# Design review: a minibinder for ribosomal protein bS16

Target, the bacterial small ribosomal subunit protein bS16: MVIVRLARGGSKKRPFFNIHVCDSRTRRDGRFIERLGYYNPVAAGQATRLVVDLERLAFWQSNGAQLSDTVARLVKEFKAQPAAEAPAAE

Starting binder, 94 residues: SEARVNRIADILIAEVKRLAKNGDDNSFKVVPLFFRLASDPLERGRTIRRLKRKLRRLIRKTDEPLLKKVAKDTLEDFEEIGEAYEPALEEANQ

The site on the target spanned strand residues Arg5, Leu6, Arg8, Phe17 and Tyr39, a helical stretch from Asp69 to Glu77, and loop residues including Pro15, Arg28, Asp29, Pro41, Val42 and Ser68. All structures and all changes in binding described here were computed, not measured.

## 1. Binder positions 28 and 91

In silico, replacing phenylalanine 28 with arginine and glutamate 91 with glutamine lowered affinity relative to the starting design. Helix 2 gained a positive charge and helix 4 lost a negative one. Neither design had a reliable placement on the target, so contacts could not explain the decline.

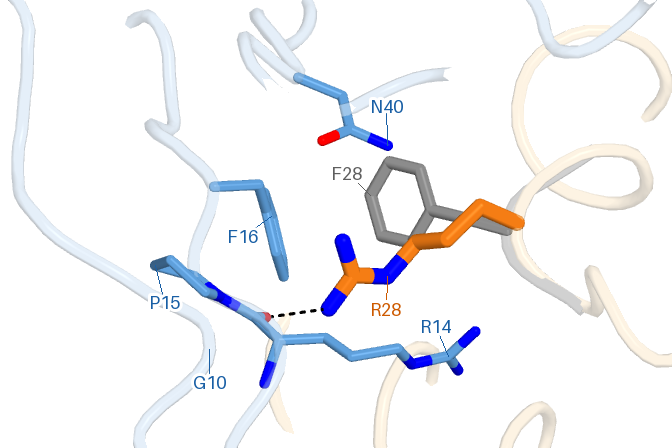
Phenylalanine 28 to arginine with target Arg14, Pro15 and Phe16; in close-ups, old side chains are gray, new ones orange and target residues blue. These views use one predicted model apiece and draw its polar contacts as dashes; only those that persist from model to model count as bonds in the text.

## 2. Binder position 35

For methionine in place of phenylalanine 35, the predicted strength of binding shrank. A flexible chain had replaced a rigid ring in helix 2, but the binding mode remained too uncertain to show why that mattered.

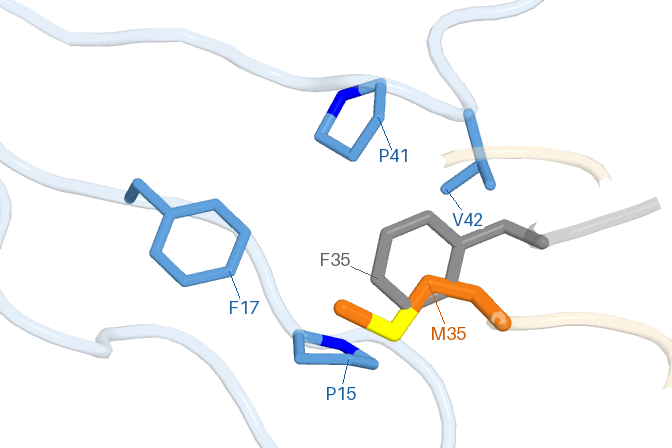
Phenylalanine 35 to methionine, with target Pro15, Phe17, Pro41 and Val42.

## 3. Binder positions 35, 41 and 80

With phenylalanine 35 to leucine, proline 41 to aspartate and glutamate 80 to tryptophan, modeled binding probably deteriorated. The replacements lay in helices 2, 3 and 4, and without a dependable complex none could be singled out. The starting design remained the best design so far.

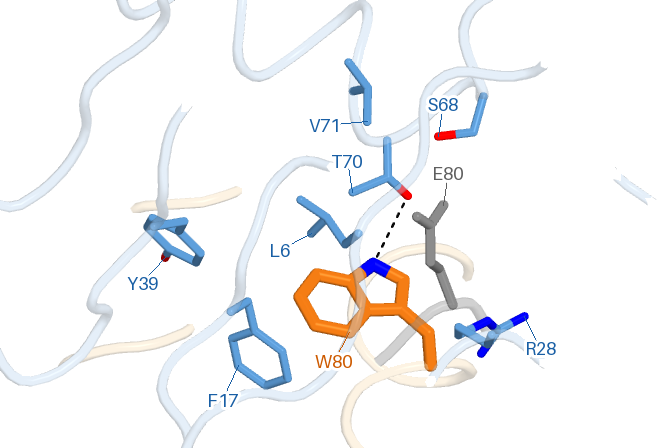
Glutamate 80 to tryptophan, with target Leu6, Phe17, Arg28 and Thr70.

## 4. Binder positions 41 and 77

Proline 41 to aspartate with aspartate 77 to asparagine was flagged as a possible gain in predicted affinity, and both were carried forward. A well-defined complex appeared for the first time. Binder Asp41, in helix 3, formed a salt bridge with target Arg8, while binder Asn77, in helix 4, hydrogen-bonded to target Thr70 and Arg73. Either could have helped, although Asp41 had not sufficed alongside the other replacements of step 3.

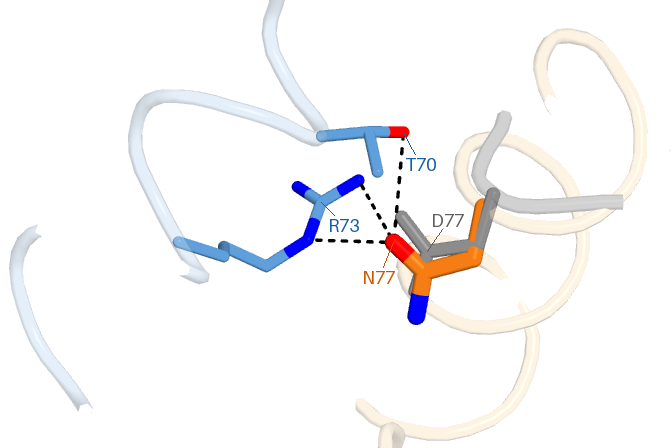
Aspartate 77 to asparagine, with target Thr70 and Arg73.

## 5. Binder positions 28, 35 and 80

Modeling suggested that phenylalanine 28 to tyrosine, phenylalanine 35 to lysine and glutamate 80 to tyrosine greatly loosened binding versus the best design so far. The complex became uncertain again. Binder Phe28 had rested against target Thr70, Arg73 and Leu74, and Phe35 against the nonpolar patch of Pro15, Phe17, Pro41 and Val42. Binder Glu80 had paired with target Arg28 and hydrogen-bonded to Ser68, Thr70 and the Leu6 backbone. Three apparent anchors had changed at once.

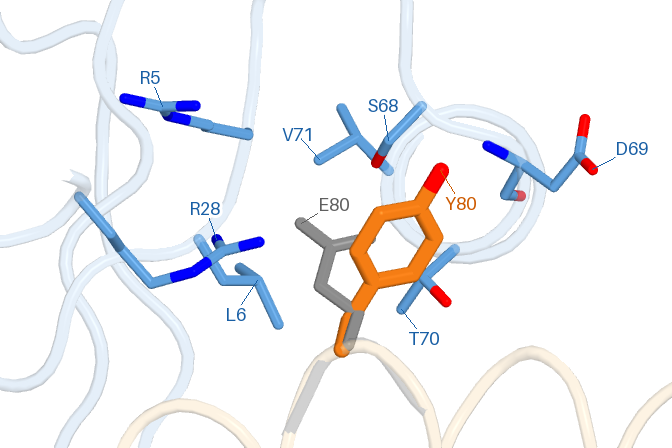
Glutamate 80 to tyrosine, with target Leu6, Arg28, Ser68 and Thr70.

## 6. Binder positions 35 and 41

With phenylalanine 35 to leucine and aspartate 41 to histidine, computed affinity declined sharply, and no clear binding mode survived. Leucine offered less surface to the target's nonpolar patch, and histidine lacked the negative charge that had paired with target Arg8. Either loss could have been responsible.

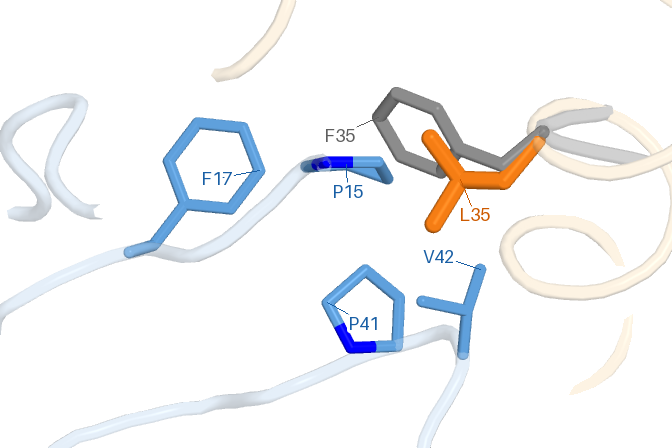
Phenylalanine 35 to leucine, with target Pro15, Phe17, Pro41 and Val42.

## 7. Binder positions 28 and 76

For phenylalanine 28 to glutamate with glutamate 76 to arginine, predicted binding strength fell, and the placement became unreliable. Binder Glu76, in helix 4, had sat near the like-charged target Asp69 but formed a salt bridge with target Arg73. Reversing its charge plausibly traded one repulsion for another, while position 28 lost the ring that had lain against target Leu74.

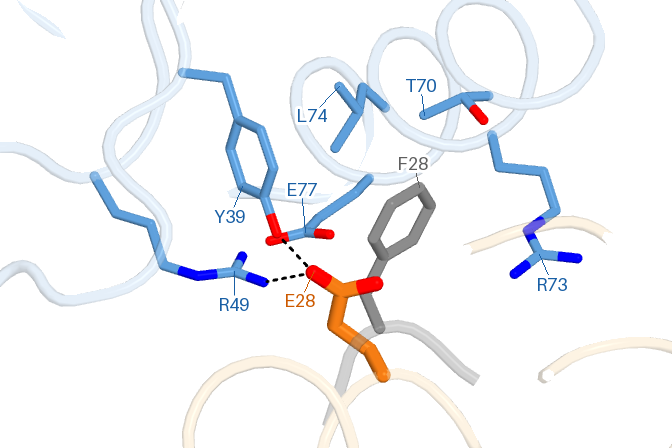
Phenylalanine 28 to glutamate, with target Tyr39, Thr70, Arg73 and Leu74.

## 8. Binder positions 76 and 80

With glutamate 76 to lysine and glutamate 80 to isoleucine, binding probably deteriorated a great deal in the model, which no longer settled on a complex. The pair removed the acidic partners of target Arg73 and Arg28, and isoleucine's side chain could make none of Glu80's hydrogen bonds. This suggested that helix 4 needed negative charge on this face.

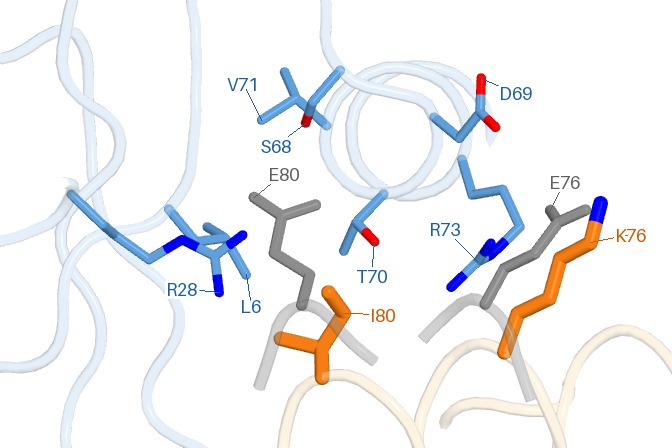
Glutamate 76 to lysine and glutamate 80 to isoleucine, with target Arg28, Asp69, Thr70 and Arg73.

## 9. Binder positions 35 and 85

Phenylalanine 35 to arginine with tyrosine 85 to histidine was flagged as a possible large loss of predicted affinity. The binder could not be placed with confidence. Arginine, like lysine earlier, brought charge to a position that had faced nonpolar target residues. In helix 4, histidine shrank the ring that had leaned on target Arg8. The two effects could not be separated.

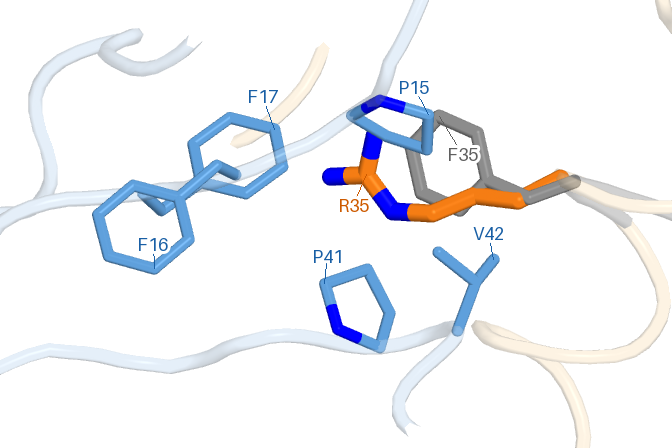
Phenylalanine 35 to arginine, with target Pro15, Phe17, Pro41 and Val42.

## 10. Binder positions 28, 35 and 83

The model suggested that phenylalanine 28 to asparagine, phenylalanine 35 to leucine and glutamate 83 to arginine loosened binding, leaving its geometry unresolved. Both interface rings of helix 2 were gone. Binder Glu83, in helix 4, had formed another salt bridge with target Arg28, which an arginine would be expected to repel.

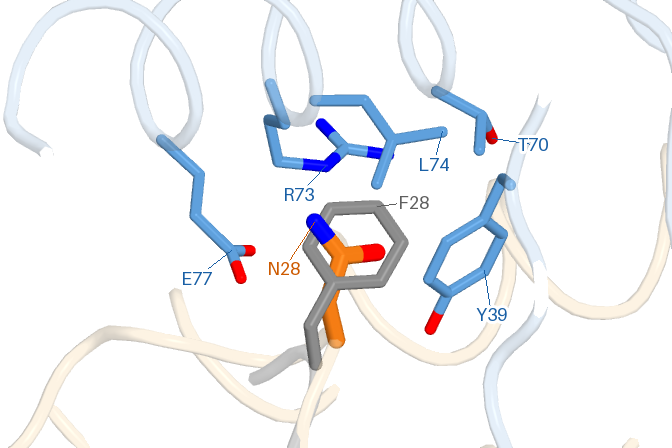
Phenylalanine 28 to asparagine, with target Tyr39, Thr70, Arg73 and Leu74.

## 11. Binder positions 26, 63 and 77

In silico, asparagine 26 to aspartate, aspartate 63 to lysine and asparagine 77 to aspartate reduced affinity, and the complex lost definition. Binder Asn26, in a loop, had hydrogen-bonded to target Glu77, which aspartate would probably repel. Asp63, in another binder loop, had made no lasting contact. Restoring the binder's Asp77 undid half of step 4 and removed a hydrogen-bond donor near target Thr70, but its share of the loss was unknown.

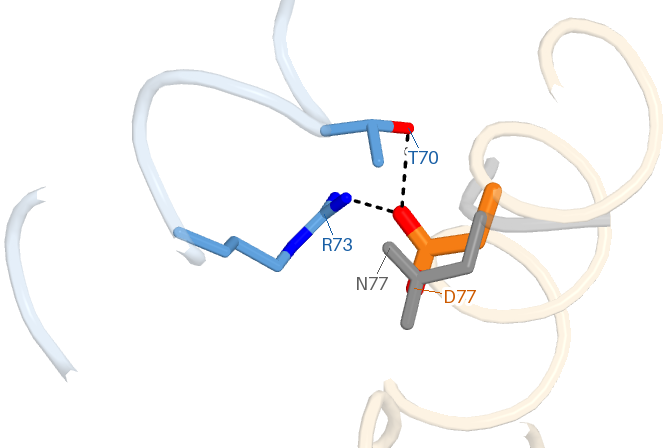
Asparagine 77 to aspartate, with target Thr70 and Arg73.

## 12. Binder positions 26 and 80

For asparagine 26 to phenylalanine with glutamate 80 to phenylalanine, the expected strength of binding shrank drastically, and no trustworthy complex remained. Neither ring could reproduce the earlier polar contacts, from position 26 to target Glu77 and from position 80 to target Arg28, Ser68, Thr70 and the Leu6 backbone.

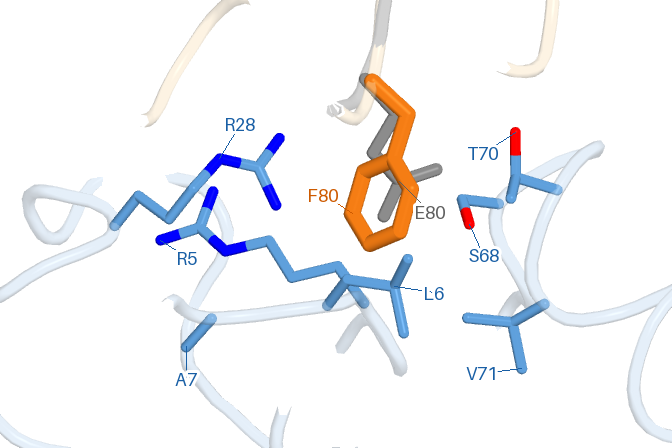
Glutamate 80 to phenylalanine, with target Leu6, Arg28, Ser68 and Thr70.

## 13. Binder position 32

With proline 32 to glycine, predicted binding probably improved, and this variant became the best design so far. The proline, in helix 2, had only grazed target Tyr39 and Pro41, and glycine made similarly faint contact with Pro41 and Val42. Nearby, binder Phe28 gained packing against target Tyr39. Removing the proline ring may have let the helix settle more snugly, making the benefit indirect.

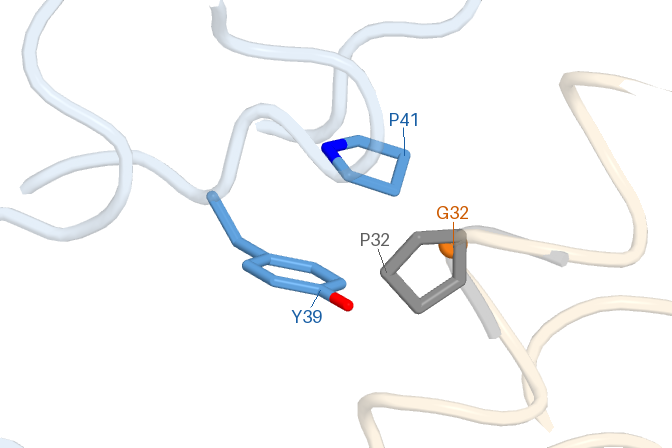
Proline 32 to glycine, with target Tyr39 and Pro41.

## 14. Binder positions 41 and 80

Aspartate 41 to serine with glutamate 80 to glutamine was flagged as a possible steep drop in computed affinity. The placement again became uncertain. Both side chains stayed polar, and glutamine kept glutamate's size, but neither could form the former salt bridges with target Arg8 and Arg28. Charge therefore appeared to matter at one or both positions.

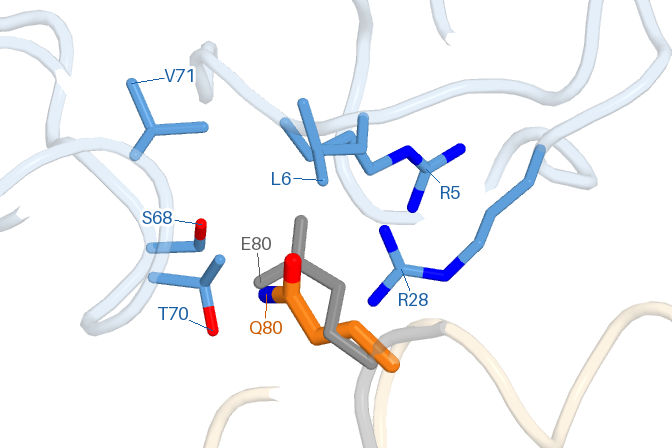
Glutamate 80 to glutamine, with target Leu6, Arg28, Ser68 and Thr70.

## 15. Binder positions 39 and 84

The modeled complex suggested that serine 39 to glycine with alanine 84 to serine tightened binding, and both were kept. Binder position 39, in a loop, made no stable contact before or after. In helix 4, Ala84 had merely brushed target Arg8, Phe17 and Arg28, whereas Ser84 packed against Arg8 and hydrogen-bonded to Asp29. The added hydroxyl offered a plausible explanation, though glycine may also have helped through loop flexibility.

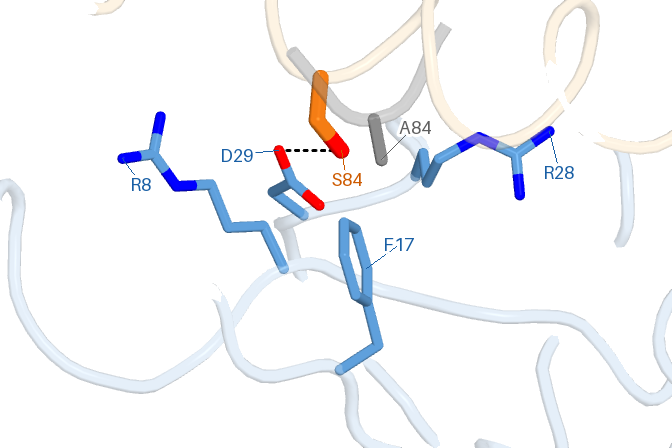
Alanine 84 to serine, with target Arg8, Phe17, Arg28 and Asp29.

## 16. Binder positions 16, 44 and 45

With valine 16 to isoleucine, arginine 44 to isoleucine and glycine 45 to alanine, computed affinity improved over the best design so far, and all were retained. None of the new side chains touched the target consistently. Binder Arg44, in helix 3, had sat close to target Arg8, so its removal may have eased repulsion. Ala45 may have steadied that helix, and Ile16 may have altered packing around helix 1. Binder Arg36 also gained contact with target Val42. No replacement was tested alone.

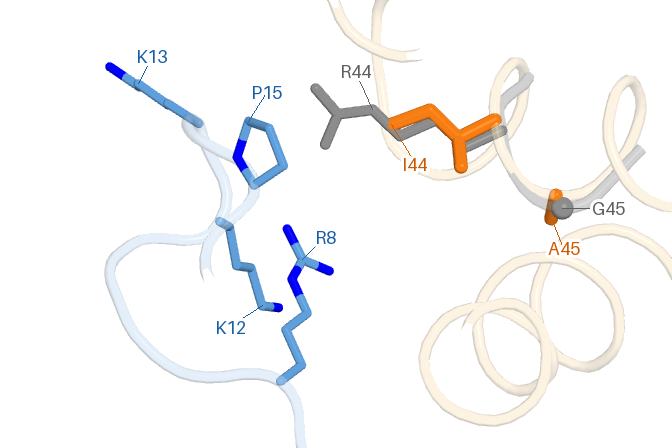
Arginine 44 to isoleucine and glycine 45 to alanine, with target Arg8, Lys12, Lys13 and Pro15.

## The resulting design

The design from step 16 was the best overall, with a confidently modeled interface and far better predicted binding than the start. It carried Ile16, Gly32, Gly39, Asp41, Ile44, Ala45, Asn77 and Ser84.

Final binder: SEARVNRIADILIAEIKRLAKNGDDNSFKVVGLFFRLAGDDLEIARTIRRLKRKLRRLIRKTDEPLLKKVAKDTLENFEEIGESYEPALEEANQ

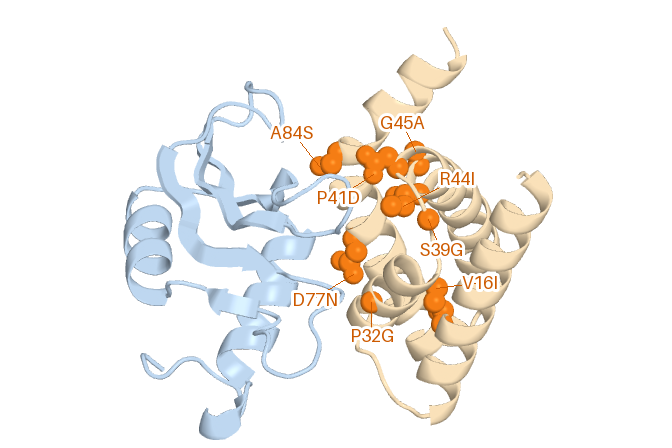
The whole final complex, with the target pale blue, the binder pale orange and side chains that differ from the start as orange spheres.

## What this target wants from a binder

The predictions favored acidic side chains facing the target's arginines: binder Asp41 at Arg8, Glu80 and Glu83 at Arg28, and Asp73 and Glu76 at Arg73. Glu80 also hydrogen-bonded to target Ser68, Thr70 and the Leu6 backbone. Neutral polar groups complemented these charges, with binder Asn77 reaching target Thr70 and Arg73, and Ser84 reaching Asp29.

They also favored phenylalanine at binder position 28, against target Tyr39, Thr70, Arg73 and Leu74, and at position 35, against Pro15, Phe17 and Pro41. Binder Val31 added packing on target Tyr39, Ile81 on Phe17, and Tyr85 on Arg8 and Phe17. At binder position 32, glycine was preferred to proline.

The predictions argued against positive charge near the target's arginines and against giving up the acids at binder positions 41, 76, 80 and 83 or either interface phenylalanine. Only the replacements in steps 2 and 13 were tested singly, so the other preferences rested on combined changes and modeled contacts.